Reading a designed interface, one edit at a time

Our target today is 6-phosphogluconolactonase from a Thermoanaerobacterales bacterium, an enzyme of the pentose phosphate pathway; the chain shown may be only one domain of it. Every structure and every outcome I describe is computed, and none has been measured at the bench.

Target sequence: MGESQAGEIVIHPNNRFIYSSNRTHDSIALFHRNLETGYLKLISCTSCLGKIPRFIELGIDGKQLFVANEESDTINIFSVDEETGELRFSERTIYVGSPVCIIFK

The binder is a small protein of 84 residues, and we begin from this design.

Starting design: SKKRLLALRPIRNPDGTIVAKLDVFDEDSEEDRKKYEKIRKENEKISPEEFEEMFEKMEKYAKDKESKILLRLLKIRRINIVIN

Co-folded model of the target and the binder:
Amino acid sequence: MGESQAGEIVIHPNNRFIYSSNRTHDSIALFHRNLETGYLKLISCTSCLGKIPRFIELGIDGKQLFVANEESDTINIFSVDEETGELRFSERTIYVGSPVCIIFK
Amino acid sequence: SKKRLLALRPIRNPDGTIVAKLDVFDEDSEEDRKKYEKIRKENEKISPEEFEEMFEKMEKYAKDKESKILLRLLKIRRINIVIN
Repeated sequence: MGESQAGEIVIHPNNRFIYSSNRTHDSIALFHRNLETGYLKLISCTSCLGKIPRFIELGIDGKQLFVANEESDTINIFSVDEETGELRFSERTIYVGSPVCIIFK
Repeated sequence: SKKRLLALRPIRNPDGTIVAKLDVFDEDSEEDRKKYEKIRKENEKISPEEFEEMFEKMEKYAKDKESKILLRLLKIRRINIVIN
């Protein structure tokens, strides 16, 4: 099973911002991680601007979050606030026939 | 390109609330690999059935959106501790 694959949880390179998709909420949750203790605190939930966020992934530098929405056949691109981690829709949408997976190295 | 080893754990507060702790280890550090393996070995003692029972009990107490999201995150990571 591909449960070990990226998709429902991603960790920002700074180890402070944690993102989780939830298909039943059509949203992406942002947590802040305390660097000394490791405890997570929920900060916000941002609409994925579609339905059934199947997969999420950060760009290589952590400045963008790509959200693949299964029902709308789209990939919405969000900018990441470098200080807070909060997401803002970048007004860019990639239209695909069947978005299945976004992988960056 | 730094690989990271992650250990996600639920912590139950005395008031019954649940918070998550995420430990981030450097895969290239021998010290961190040892800490991660100790946690992984302890987690192996918990059968999949025991783990599911634990989350079923916690779901009974998850009444708000934040708790439900947190429990879903914790359940996913029980199986997959390593993220690249």

Let me show you how it sits. Two binder strands and the third helix do most of the touching. On strand 1, R4 hydrogen-bonds through its side chain to the backbone of target I11 and H12 and also bonds to target N15, while L6 rests on target I11 and the binder's own I11 lies against target Y39. On strand 2, A20 and L22 pair backbone to backbone with target L40 and G38, as neighbouring strands do. L22 also bonds through its backbone to target R33 and tucks its side chain among I18, R33 and L40. Around them, V19 and K21 lie along Y39, K21 also reaches G38, and V24 covers R33. Helix 3 brings E66 to target L42, I69 and L70 to F31, and L73 to I9 and F31. In the loop that follows, I76 meets E8 and R77 meets I9. So the target offers a strand edge, a greasy patch around F31, L40 and L42, and polar groups nearby.

Each trial is compared with the best design so far, which I'll call the current lead.

Trial 1 is a single edit on helix 3, I to Q at position 69. The isoleucine sits against target F31. Computed binding stays about level, so the edit is not carried forward. Q69 touches F31, L42 and C45 in the model, while A20 loses its contact with the L40 side chain. Perhaps the wider reach of glutamine offsets the cost of placing a polar group on a nonpolar patch.

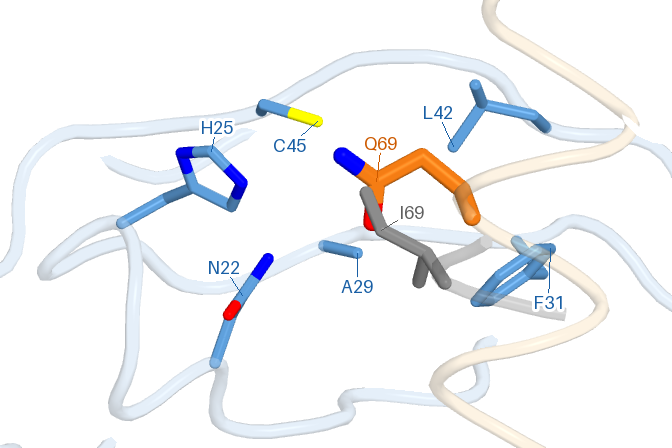
Close-up of I69Q with target residues N22, H25, A29, F31, L42 and C45; the old side chain is gray, the new one orange and the target's residues blue. Throughout, dashed lines are the polar contacts of just the one model drawn; a bond that most other predictions lack is treated as absent in the text.

Trial 2 makes four edits: V to E at position 19, K to R at 21, V to I at 24, and K to E at 65. In the current lead, V19 touches Y39, K21 touches G38 and Y39, V24 touches R33, and K65 on helix 3 has no steady contact. The set is predicted to bind better, and all four edits are carried forward. E19 stays on Y39. R21 keeps its neighbours and adds a side-chain hydrogen bond to the backbone of T37, and I24 now reaches N15 as well as R33. The extra bond and the larger nonpolar side chain are plausible contributors, but the four edits came together and none can be credited alone.

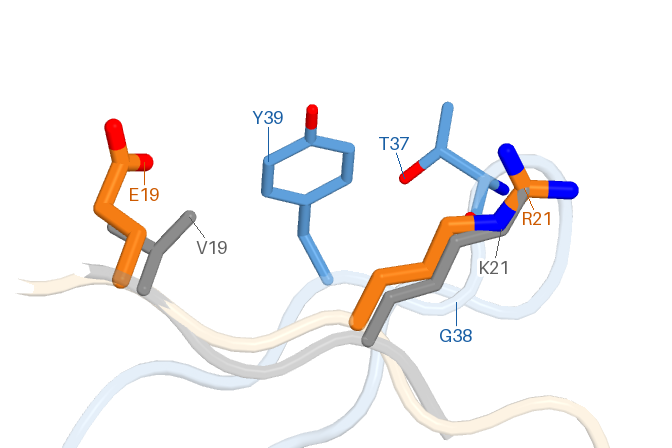
Close-up of K21R and V19E with target residues T37, G38 and Y39.

Trial 3 brings back I to Q at position 69, now in the new lead, where I69 rests on target L42. This time the modelled interface deteriorates, and the edit is dropped. The binder shifts, and Q69 has only marginal contact with S21 and N22. L70 picks up I9, but the binder's I11 loses Y39 and L22 loses I18. A polar side chain probably gives up the nonpolar contact that isoleucine had with L42.

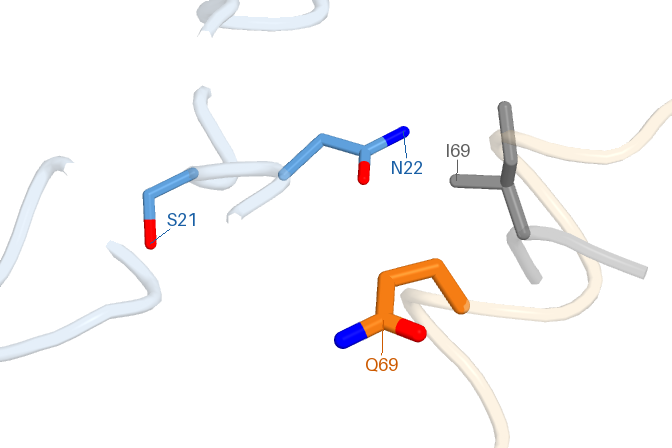
Close-up of I69Q, with the old binder laid onto the new pose, and target residues S21 and N22.

Trial 4 combines K to I at position 3, R to Y at 21, I to K at 24, and I to F at 76. K3 has no steady contact; R21 holds the T37 backbone and lies on G38 and Y39; I24 covers N15 and R33; I76 meets E8. The combination is predicted to weaken binding by a large margin, and the lead stands. The model doesn't settle on a placement for this variant, so there are no new contacts to read. One candidate cause is lysine at 24, which puts a positive charge next to the target's own positive R33, though the other three edits can't be ruled out.

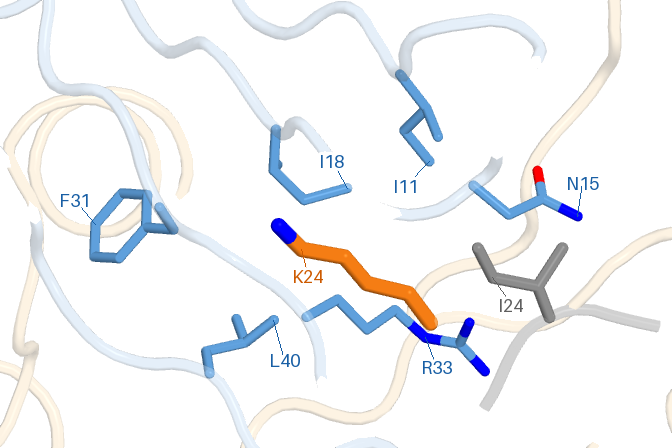
Close-up of I24K, with the variant laid onto the earlier design's pose, and target residues I11, N15, I18, F31, R33 and L40.

Trial 5 works mostly on strand 1: K to Q at position 3, R to Q at 4, L to F at 6, and R to T at 77 in the loop. K3 is free of the target, R4 makes the hydrogen bonds to I11, H12 and N15, L6 lies on I11, and R77 lies on I9. Computed binding goes down, and none of the four is kept. F6 gains I9 and T77 still touches it, but Q4 retains only its contact with I11. The binder also moves, and R21 loses its bond to T37. The missing hydrogen bonds of R4 are a likely part of the cost, though not one this set can isolate.

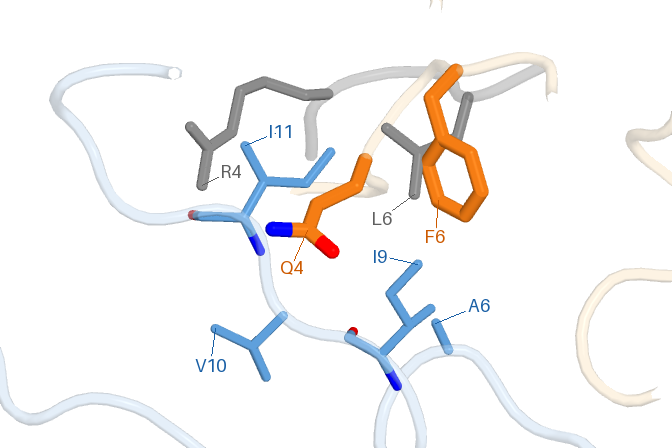
Close-up of R4Q and L6F, with the old binder laid onto the new pose, and target residues A6, I9, V10 and I11.

Trial 6 is one edit, L to K at position 6, where the leucine rests on target I11. The modelled interface deteriorates badly, and leucine stays. K6 still touches I11, while R21 loses its bond to the T37 backbone. The likely reason is charge: lysine is a poor partner for a nonpolar isoleucine.

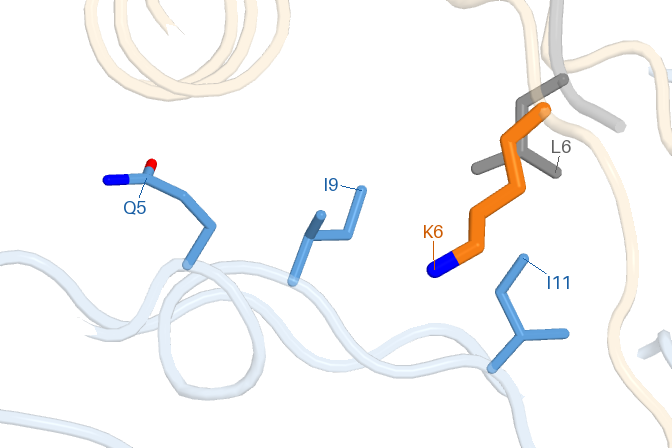
Close-up of L6K with target residues Q5, I9 and I11.

In trial 7 we move to helix 3 and change R to L at position 72. The arginine hydrogen-bonds to target H25. This edit is predicted to impair binding severely, so R72 remains. No reliable placement comes out of the model, but leucine's side chain can't hydrogen-bond, and that is a reasonable explanation.

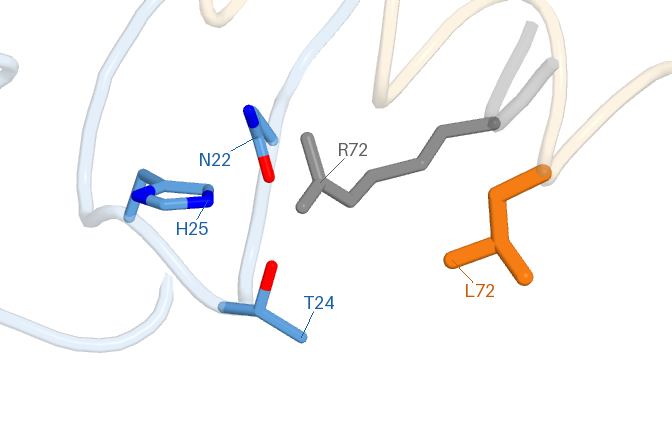
Close-up of R72L, with the variant laid onto the earlier design's pose, and target residues N22, T24 and H25.

Trial 8 is a subtle one, L to I at position 22, in the middle of strand 2. The leucine packs among I18, R33 and L40, and its backbone bonds to R33 and G38. The variant is predicted to bind far worse, and it is set aside. Both sets of backbone bonds survive, but the side chain now touches only L40. Since both residues are nonpolar and equal in size, the difference probably lies in shape.

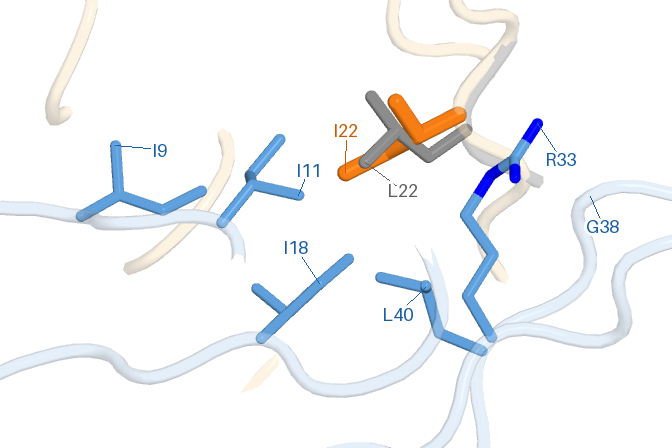
Close-up of L22I with target residues I9, I11, I18, R33, G38 and L40.

Trial 9 goes to helix 2, with K to E at position 57. The lysine has no steady contact with the target. Computed binding goes up, and E57 joins the lead. The glutamate touches nothing on the target either. Elsewhere the contacts reshuffle, with I76 reaching I9 while L73 and R77 leave it. None of this explains the gain.

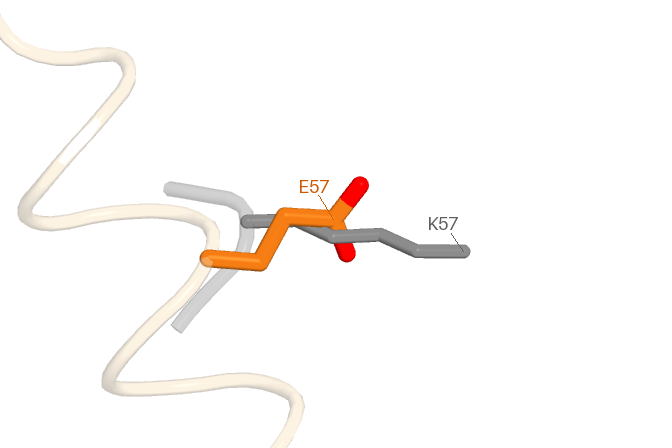
Close-up of K57E, with no target residue close enough to be drawn.

Trial 10 changes I to H at position 79, near the binder's end, where the isoleucine makes slight contact with target I9. The result is a steep drop in predicted binding, and isoleucine is retained. H79 has no steady contact, L70 loses L40, and R72 loses a hydrogen bond to T24. Histidine is more polar than isoleucine, which may matter, but such a thin contact hardly accounts for so large a change.

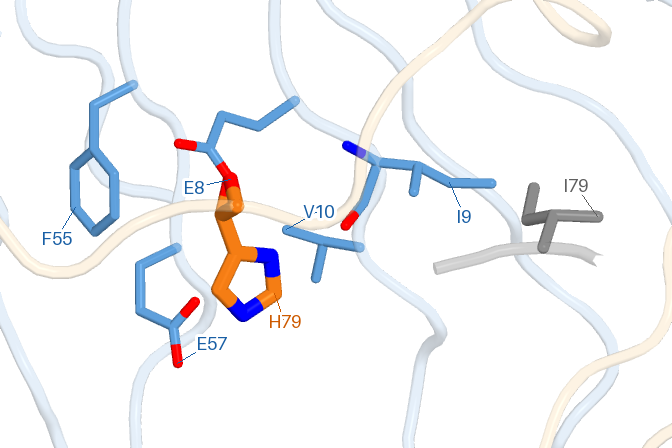
Close-up of I79H, with the old binder laid onto the new pose, and target residues E8, I9, V10, F55 and E57.

Trial 11 returns to position 72, with R to I. In this lead the arginine hydrogen-bonds to N22 and T24 and lies against N22. The edit is predicted to weaken binding greatly, and again R72 stays. I72 only grazes S21, N22 and H25, and on the same helix I69 loses F31 and L70 loses L40. As with leucine, a side chain that can't hydrogen-bond looks out of place beside these polar residues.

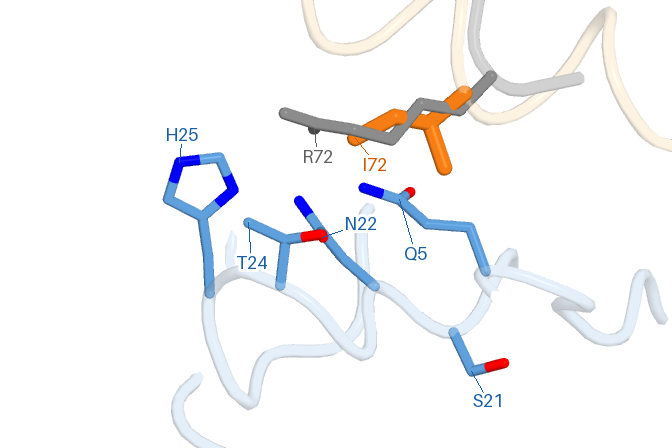
Close-up of R72I with target residues Q5, S21, N22, T24 and H25.

Trial 12 places three tyrosines and a leucine: R to Y at position 4, L to Y at 6, R to Y at 21, and R to L at 78. R4 holds I11, H12 and N15; L6 lies on I11; R21 touches T37, G38 and Y39; R78 just reaches Q5. The modelled interface collapses in the ranking, and the lead is unchanged. With no dependable pose, we can't trace the contacts. Losing R4's hydrogen bonds could well contribute, but the edits can't be separated.

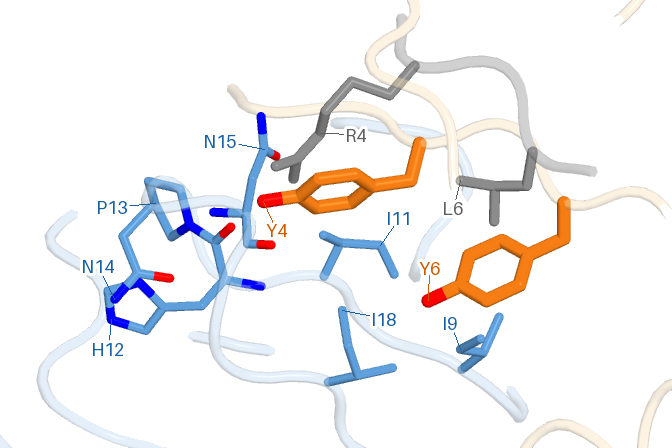
Close-up of R4Y and L6Y, with the variant laid onto the earlier design's pose, and target residues I9, I11, H12, P13, N14, N15 and I18.

Trial 13 tries position 72 once more, R to N. The arginine bonds to N22 and T24 and lies against N22. Here the edit is predicted to improve binding, and N72 is carried forward. Asparagine keeps the hydrogen bond and the contact with N22 but gives up T24. A short, polar, uncharged side chain seems to suit N22, and unlike leucine or isoleucine it can still hydrogen-bond.

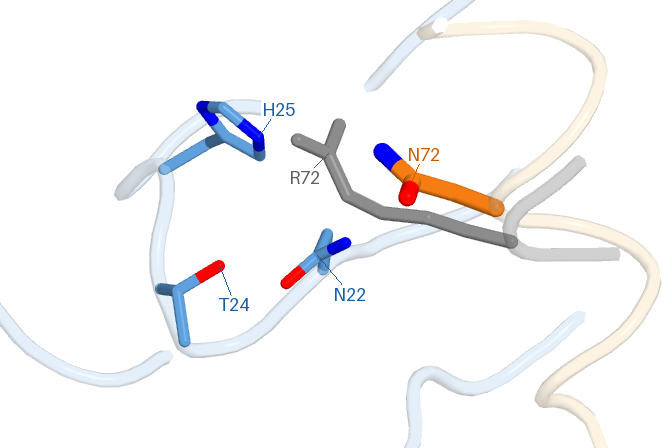
Close-up of R72N with target residues N22, T24 and H25.

Trial 14 edits four positions: R to M at 21, E to Q at 66, L to A at 70, and R to Y at 77. R21 bonds to the T37 backbone and lies on G38 and Y39, E66 touches L42, L70 covers F31 and L40, and R77 forms a salt bridge with target E3. Predicted binding falls a long way, and all four are rejected. M21 keeps G38 and Y39 but not the bond to T37, Q66 keeps L42, and A70 and Y77 have no steady contact. The pose shifts too. The lost salt bridge and the smaller side chain at 70 are both reasonable suspects, with no way to choose between them.

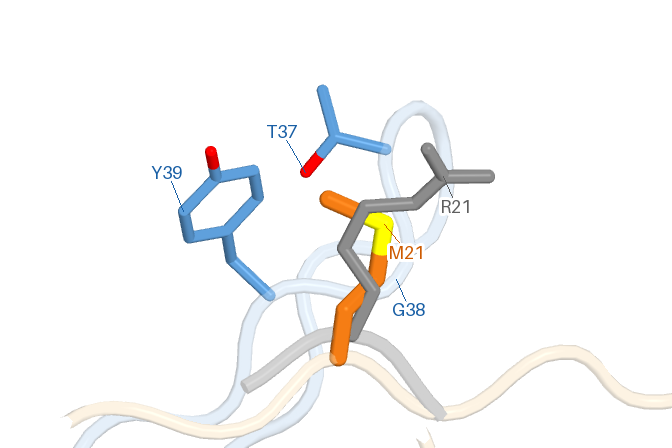
Close-up of R21M with target residues T37, G38 and Y39.

Trial 15 is mostly a swap among nonpolar residues: I to V at position 11, A to I at 20, I to L at 69, and R to L at 77. The binder's I11 touches Y39, A20 pairs with the L40 backbone, I69 touches L42, and R77 is bridged to E3. This set is predicted to bind worse, and the lead holds. V11 and L69 keep their contacts, I20 adds the L40 side chain, and L77 moves to I9. What clearly disappears is the salt bridge, since leucine has no charge, but the set doesn't prove that this is the cause.

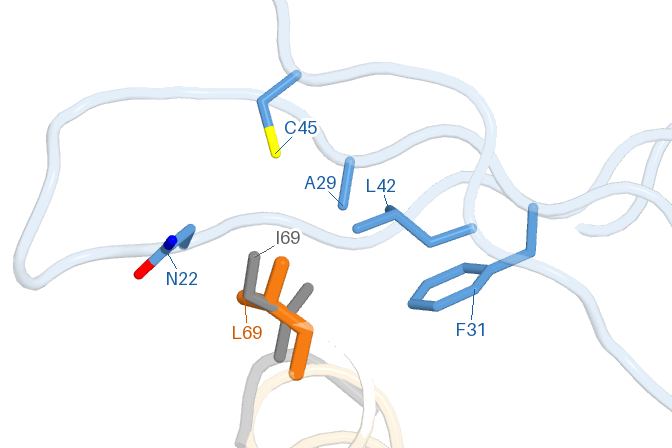
Close-up of I69L with target residues N22, A29, F31, L42 and C45.

Trial 16 tests position 24 by itself, I to E. The isoleucine lies on N15 and R33. Computed binding goes down steeply, and I24 is kept. The model gives no trustworthy pose. An acid might be expected to pair with R33, yet that doesn't rescue it; the site probably needs the nonpolar contact more than a charge.

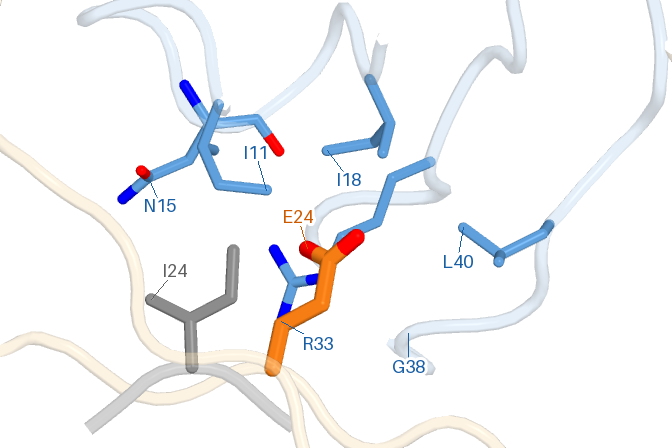
Close-up of I24E, with the variant laid onto the earlier design's pose, and target residues I11, N15, I18, R33, G38 and L40.

Trial 17 repeats I to H at position 79, now with N72 in the lead. As before, the isoleucine only brushes I9. The variant is again predicted to bind much worse, and it is not adopted. H79 makes no steady contact, L6 loses I9, and R78 loses its bond to the I9 backbone. Greater polarity may again be part of it, but the contacts leave much of the drop unexplained.

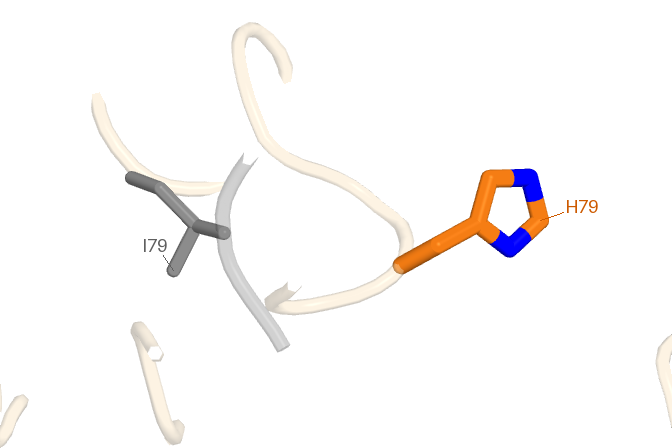
Close-up of I79H, with the old binder laid onto the new pose and no target residue close enough to be drawn.

That was the last trial, and the best design overall is the lead set in trial 13. It carries V19E, K21R, V24I, K57E, K65E and R72N, and it is predicted to bind far better than the starting design.

Final design: SKKRLLALRPIRNPDGTIEARLDIFDEDSEEDRKKYEKIRKENEKISPEEFEEMFEEMEKYAKDEESKILLNLLKIRRINIVIN

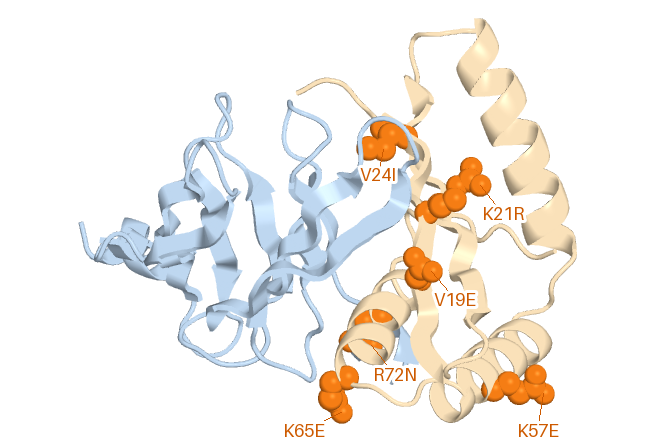
The whole final complex, with the target pale blue, the binder pale orange, and the side chains that differ from the start shown as orange spheres.

So what does this target want from a binder? The predictions favor a strand that pairs with G38 and L40, with leucine at 22, where even isoleucine fails. They favor nonpolar side chains at 6 and 24: a single charged edit at either place is costly. Position 69 also leans nonpolar, since glutamine is neutral in one background and worse in another. At 72, beside N22, the need is for a side chain that can hydrogen-bond; asparagine does best, arginine is workable, and leucine and isoleucine fail. Isoleucine at 79 is worth keeping, even though its contacts don't say why.

Other lessons are looser, because the edits came in groups. Arginine at 4, bonding to I11, H12 and N15, arginine at 21, reaching T37, and arginine at 77, paired with E3, all look worth keeping, as every set that replaced one of them lost ground. Leucine at 70, against F31 and L40, is a sensible choice on the same terms. Glutamate at 19 and 65 came in with a winning set, so their own shares are unknown. Glutamate at 57 helped by itself without touching the target, a reminder that a list of contacts is not the whole story. Above all, avoid charge where the target is greasy, and avoid purely nonpolar side chains where it offers hydrogen bonds.